The target is the protein component of ribonuclease P from Katanobacteria, part of the enzyme that trims the 5′ ends of precursor tRNAs.

Target sequence: MLLSNERLTKSNDINRVLSRGKKIHTPFFVLIYDNFSQDASVYAFVAGKKVGNAIKRNRAKRILREAVRTLEHKLPAGFRFVFVARKASSESTMPIVKNSIESIRSRIK

The binder was a 112-residue nanobody, numbered sequentially here rather than by an antibody scheme.

Starting design: EVQLVESGGGLVQAGGSLRLSCVASGIDFNLDFYAWYRQPPGNERDWVATIALDGTFYADSVKGRFTVSRDNAKNTLYLQMNSLEPEDTATYYCWDLLEGIWGQGTLVTVSS

The site combined a helical stretch of the target (N15, L18, S19), hydrophobic strand residues (V30, I32, V46, V84) and a basic rim (K23, K49, K50, R86). All structures and outcomes below were computed, with no assay behind them.

## Step 1: E99D

The binder's E99, in CDR3, formed a salt bridge with the target's R86. With E99D, the binder was predicted to perform like the running best, still the starting design. The shorter acid paired with K50 instead, and the binder's L98 gained a backbone hydrogen bond to the target's H25. Swapping one basic partner for another apparently changed little, and the mutation was not kept.

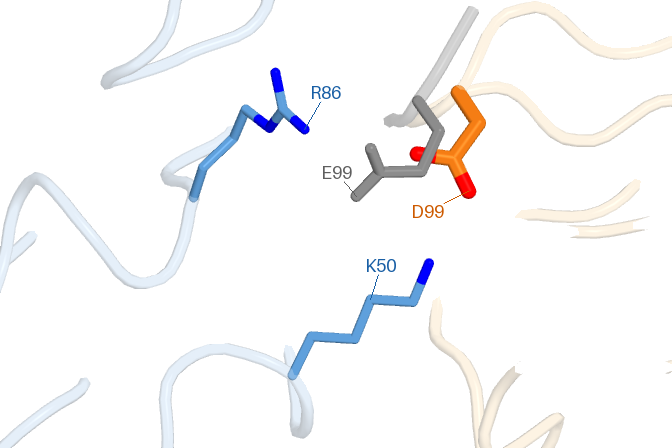
E99D near the target's K50 and R86, with the old side chain in gray, the new one in orange and target residues in blue. The close-ups each come from a single predicted structure, whose polar contacts are dashed; the discussion ignores those that don't recur across predictions.

## Step 2: D28E+L53F+D96Y

The binder's D28 (CDR1) and D96 (CDR3) grazed the target's K50, while L53 (CDR2) packed against V46. Engineered into the running best, D28E+L53F+D96Y loosened predicted binding. No reliable pose emerged. Trading an acid near a lysine for a bulky tyrosine may have hurt, but the mutations could not be separated.

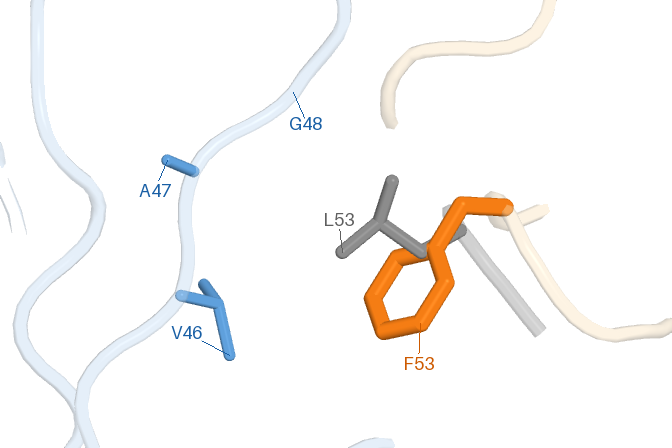
L53F beside the target's V46, A47 and G48.

## Step 3: N30Y+A52V+E99D

The binder's N30 (CDR1) lay against the target's K49, A52 (CDR2) brushed N15 and L18, and E99 paired with R86. The outcome of N30Y+A52V+E99D was no real change in predicted binding. Y30 stayed on K49, V52 packed against N15 and L18, and D99 reached both K50 and R86, but the binder's L97 lost the target's V30. Gains and losses may have cancelled, and the starting design stayed.

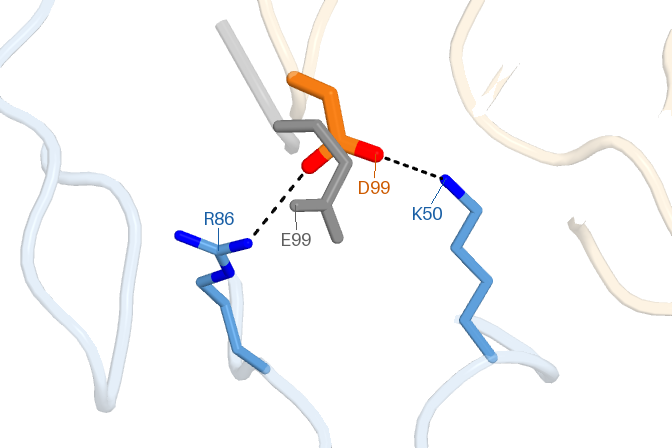
E99D with the target's K50 and R86.

## Step 4: A52L+L53N+F57N

In the binder's CDR2, A52 sat lightly against the target's N15 and L18, L53 touched V46, and F57 rested on N15. A52L+L53N+F57N was a predicted loss for binding, and the complex could not be modelled with confidence. Leucine might have crowded the helix, or asparagine might have suited the nonpolar V46 poorly.

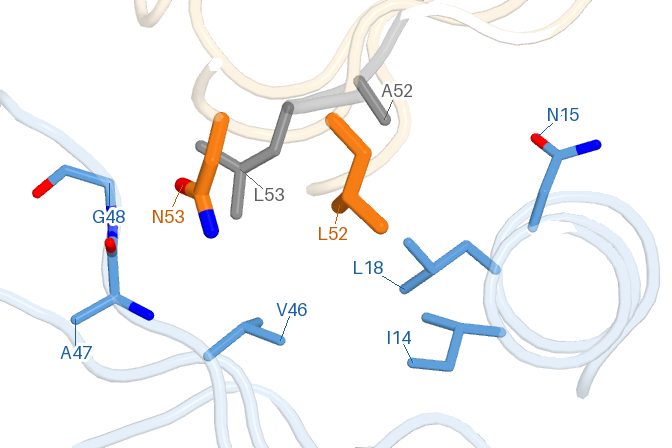
L53N and A52L near the target's N15, L18 and V46.

## Step 5: A52T+E99Q

The binder's A52 was close to the target's helix, and E99 held the salt bridge to R86. When A52T+E99Q was assessed, the binder was predicted to underperform the running best, with no dependable pose. Glutamine keeps glutamate's shape but not its charge, so a lost salt bridge was a plausible cause, though T52 could have contributed.

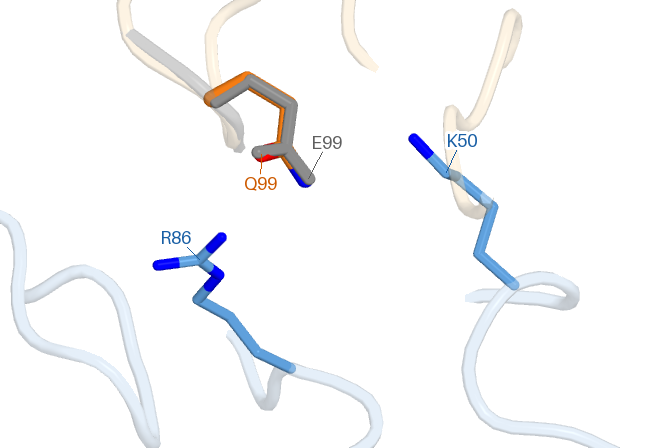
E99Q, laid onto the earlier design's pose, with the target's K50 and R86.

## Step 6: L53I+L98V

The binder's L53 packed against the target's V46, and L98 (CDR3) against V84. Built into the running best, L53I+L98V preserved predicted binding. I53 shifted to G48, while V98 lay against K50 and R86, suggesting that neither original leucine contact was indispensable. The pair was not carried forward.

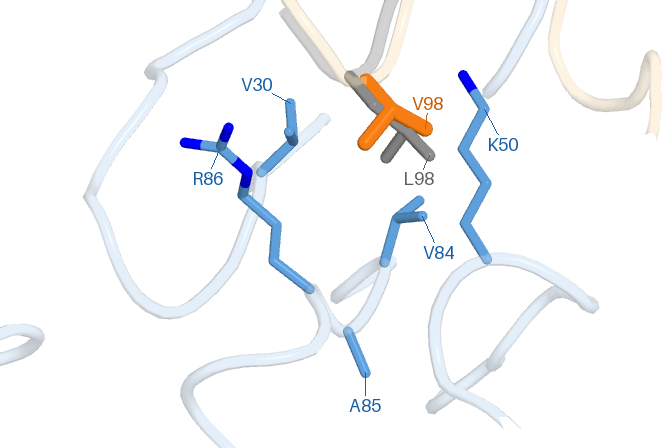
L98V among the target's K50, V84 and R86.

## Step 7: F33L+L98M+G100H

The binder's F33 (CDR1) covered the target's L18 and V84, L98 also touched V84, and G100 (CDR3) skimmed H25. The outcome of F33L+L98M+G100H was a loss of predicted binding. The binder's placement became uncertain. Leucine may have covered the hydrophobic patch less well than the ring, or histidine may have strained the loop.

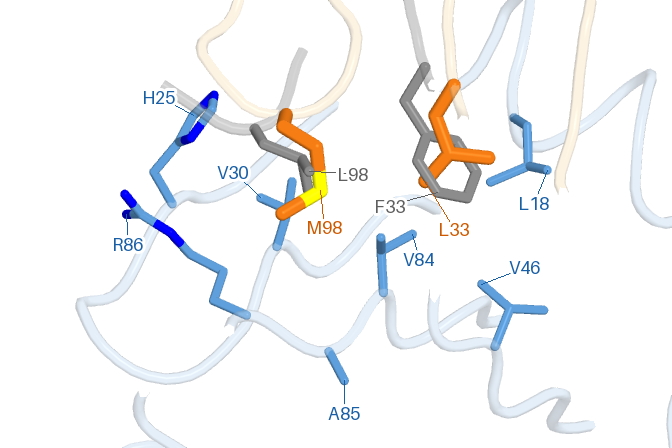
L98M and F33L near the target's L18, V30 and V84.

## Step 8: L97P+L98A

The binder's L97 (CDR3) packed against the target's K23, V30 and I32 and made a backbone hydrogen bond to H25, while L98 touched V84. L97P+L98A was a computed loss for binding and gave no trustworthy pose. Proline lacks an amide hydrogen and restricts the backbone, and both mutations removed hydrophobic surface, so CDR3 probably fitted the strands less well.

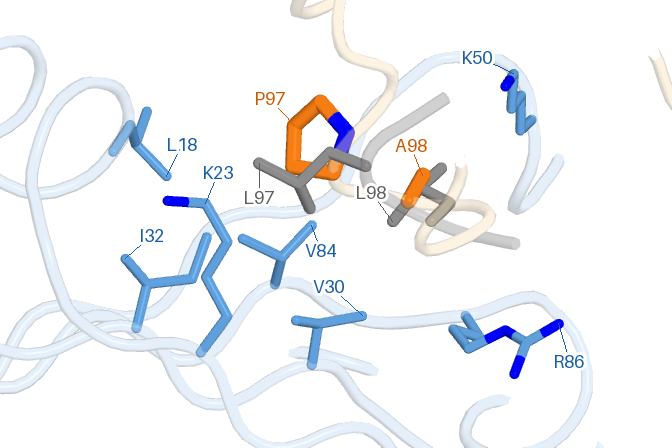
L97P and L98A facing the target's K23, V30, I32 and V84.

## Step 9: F33V+L53T+F57H

The binder's F33 lay on the target's L18 and V84, L53 on V46, and F57 on N15. Assessed with F33V+L53T+F57H, the binder fell below the running best in predicted binding, and its pose was unresolved. Each replacement was smaller or more polar, which plausibly weakened packing. F33 had again been replaced in a losing variant, but not on its own.

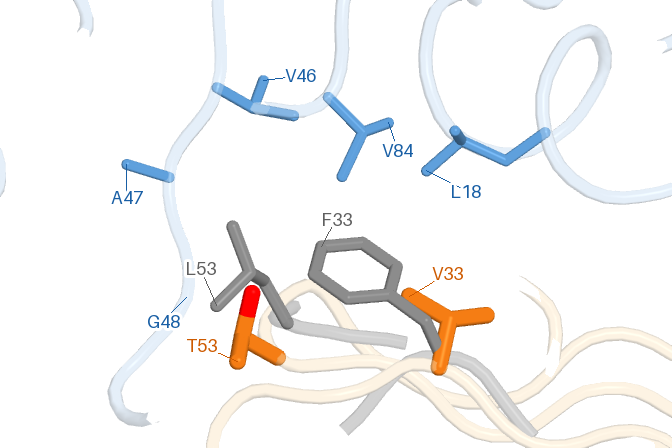
F33V and L53T, laid onto the earlier design's pose, near the target's L18, V46 and V84.

## Step 10: L53F+L98E+E99D

The binder's L53 and L98 touched the target's V46 and V84 respectively, and E99 paired with R86. Engineered into the running best, L53F+L98E+E99D tightened predicted binding, and this design became the running best.

F53 stayed on V46. E98 lay against K50 and made a backbone hydrogen bond to R86, while D99 formed salt bridges with K50 and R86. A more acidic CDR3 probably suited the basic rim, and the ring offered V46 a broader face. E99D alone had been neutral and L53F had appeared in the losing step 2, so the credit belonged to the combination.

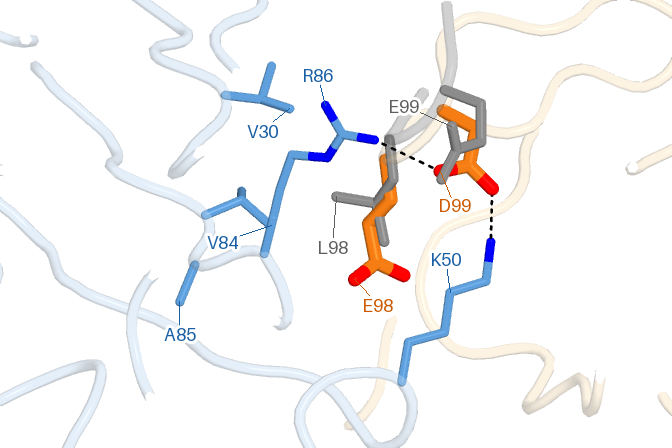
L98E and E99D near the target's K50, V84 and R86.

## Step 11: T50S+F57L+L97F

The binder's T50 (CDR2) hydrogen-bonded to the target's S19, and F57 touched N15. L97 now nestled among L18, V30, I32 and V84, its backbone bonded to H25. The outcome of T50S+F57L+L97F was weaker predicted binding, without a credible pose. Phenylalanine may have been too large for the leucine's niche, although the CDR2 mutations could also have been responsible.

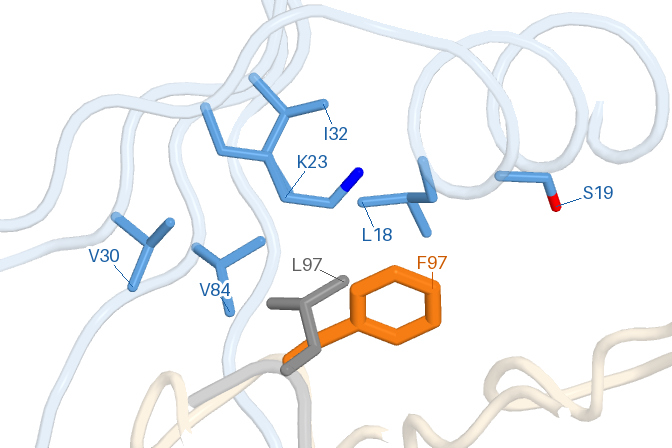
L97F among the target's L18, V30, I32 and V84.

## Step 12: F57L+D99S

The binder's F57 rested on the target's N15, and D99 paired with K50 and R86. F57L+D99S was a predicted loss for binding, leaving the pose in doubt. As in step 5, removing the charge at position 99 accompanied a loss. However, F57L was also shared with step 11, so the lost salt bridges remained only one possible cause.

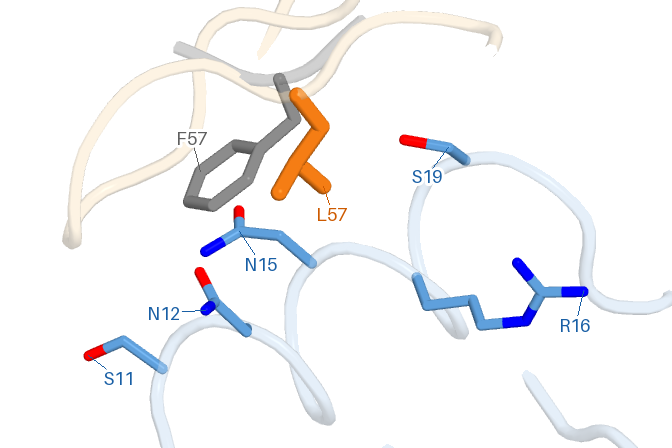
F57L, laid onto the earlier design's pose, near the target's N15, R16 and S19.

## Step 13: G55S

The binder's G55, in CDR2, had no consistent contact with the target. With G55S, the binder was predicted to outperform the running best, and it took that place. S55 just reached the target's S11 and N15, and the binder's F53 gained A47, while its D54 lost a hydrogen bond to S11. This single mutation earned the credit, but these modest contact changes hardly explained it. Serine may have steadied the loop.

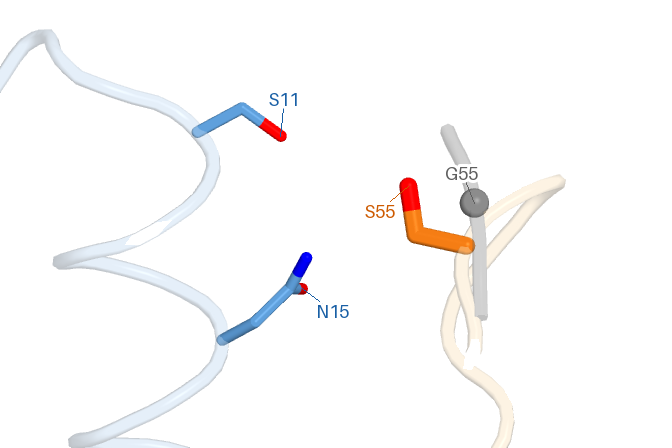
G55S beside the target's S11 and N15.

## Step 14: F29G

The binder's F29, in CDR1, packed against the target's K50. Introduced into the running best, F29G sharply loosened predicted binding and was dropped. G29 made no lasting contact. The ring had probably supported the lysine's aliphatic stem, and it may also have held CDR1 in shape, which a flexible glycine would do poorly.

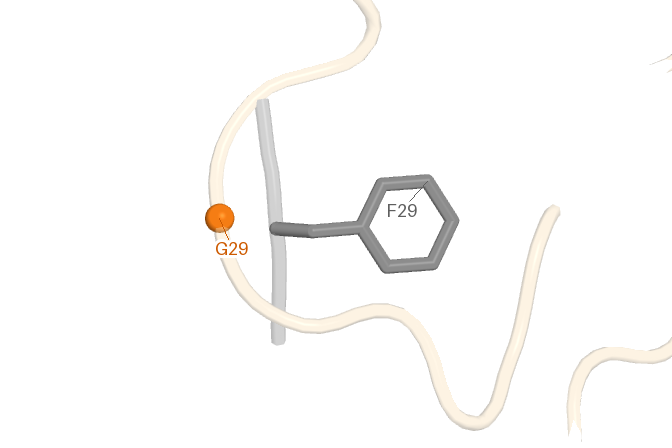
F29G, with the old binder laid onto the new pose and no target residue close enough to be drawn.

## Step 15: N30A+F57A

The binder's N30 touched the target's K49, and F57 now leaned on R16. The outcome of N30A+F57A was a large gain in predicted binding, making this the running best.

A30 kept the K49 contact, while A57 only brushed N15 and S19. The binder's S55 now packed against N15 and hydrogen-bonded to it, including through the backbone, and L97 gained L18 while losing I32. Removing the ring may have let CDR2 settle against the helix. Asparagine, histidine and leucine at position 57 had all appeared in losing combinations, but each is larger than alanine. Neither alanine was tested alone.

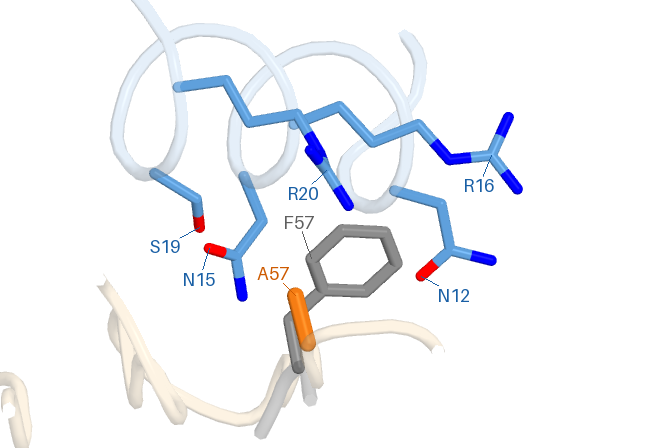
F57A facing the target's N15, R16 and S19.

## Step 16: S55D+L97G

The binder's S55 was hydrogen-bonded to the target's N15, and L97 packed against L18, V30 and V84, with a backbone bond to H25. S55D+L97G was a large predicted loss for binding.

D55 still touched N15 but lost the hydrogen bonds, and G97 retained only the bond to H25. The binder's F33 traded V46 for I32, F53 gained L18, and W95 lost H25. Emptying the hydrophobic niche and loosening the hold on N15 probably both mattered, though their shares were unknown.

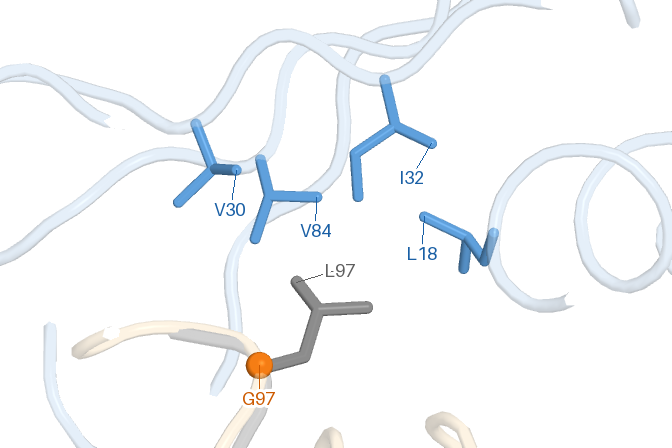
L97G facing the target's L18, V30, I32 and V84.

## What the target wants

The best design came from step 15. It carried N30A+L53F+G55S+F57A+L98E+E99D, had a confidently modelled interface, and far surpassed the start in predicted binding.

Final design: EVQLVESGGGLVQAGGSLRLSCVASGIDFALDFYAWYRQPPGNERDWVATIAFDSTAYADSVKGRFTVSRDNAKNTLYLQMNSLEPEDTATYYCWDLEDGIWGQGTLVTVSS

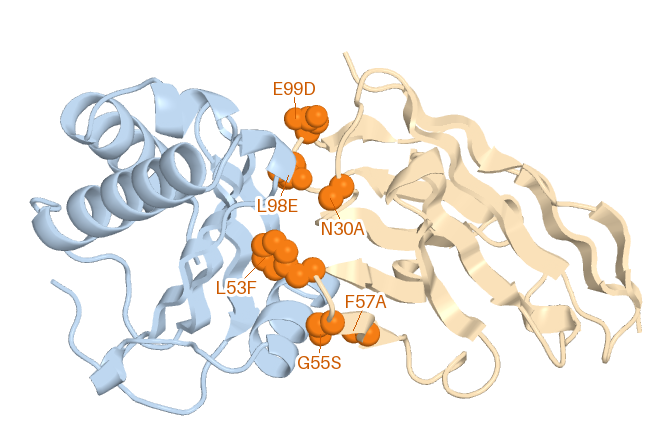
The final complex, with the target in pale blue, the binder in pale orange and side chains that differ from the start as orange spheres.

The predictions favored a hydrophobic centre: the binder's F33 and L97 over the target's L18, V30, V46 and V84, with F53 along V46 to G48. At the basic rim they favored acids, with the binder's D96, E98 and D99 gathered around the target's K50 and R86. Along the helix they favored small residues, with the binder's S55 and T50 hydrogen-bonding to N15 and S19, and alanine at 57, which arrived together with alanine at 30. Further support came from the binder's D32 on the K49 backbone, W47 on S19 and R20, and W95 on K23 and H25.

The clearest thing to avoid was glycine in place of the binder's F29. The predictions also disfavored shrinking F33, replacing L97, neutralizing position 99, and placing polar residues at 53 or aspartate at 55, although those warnings all came from combined mutations.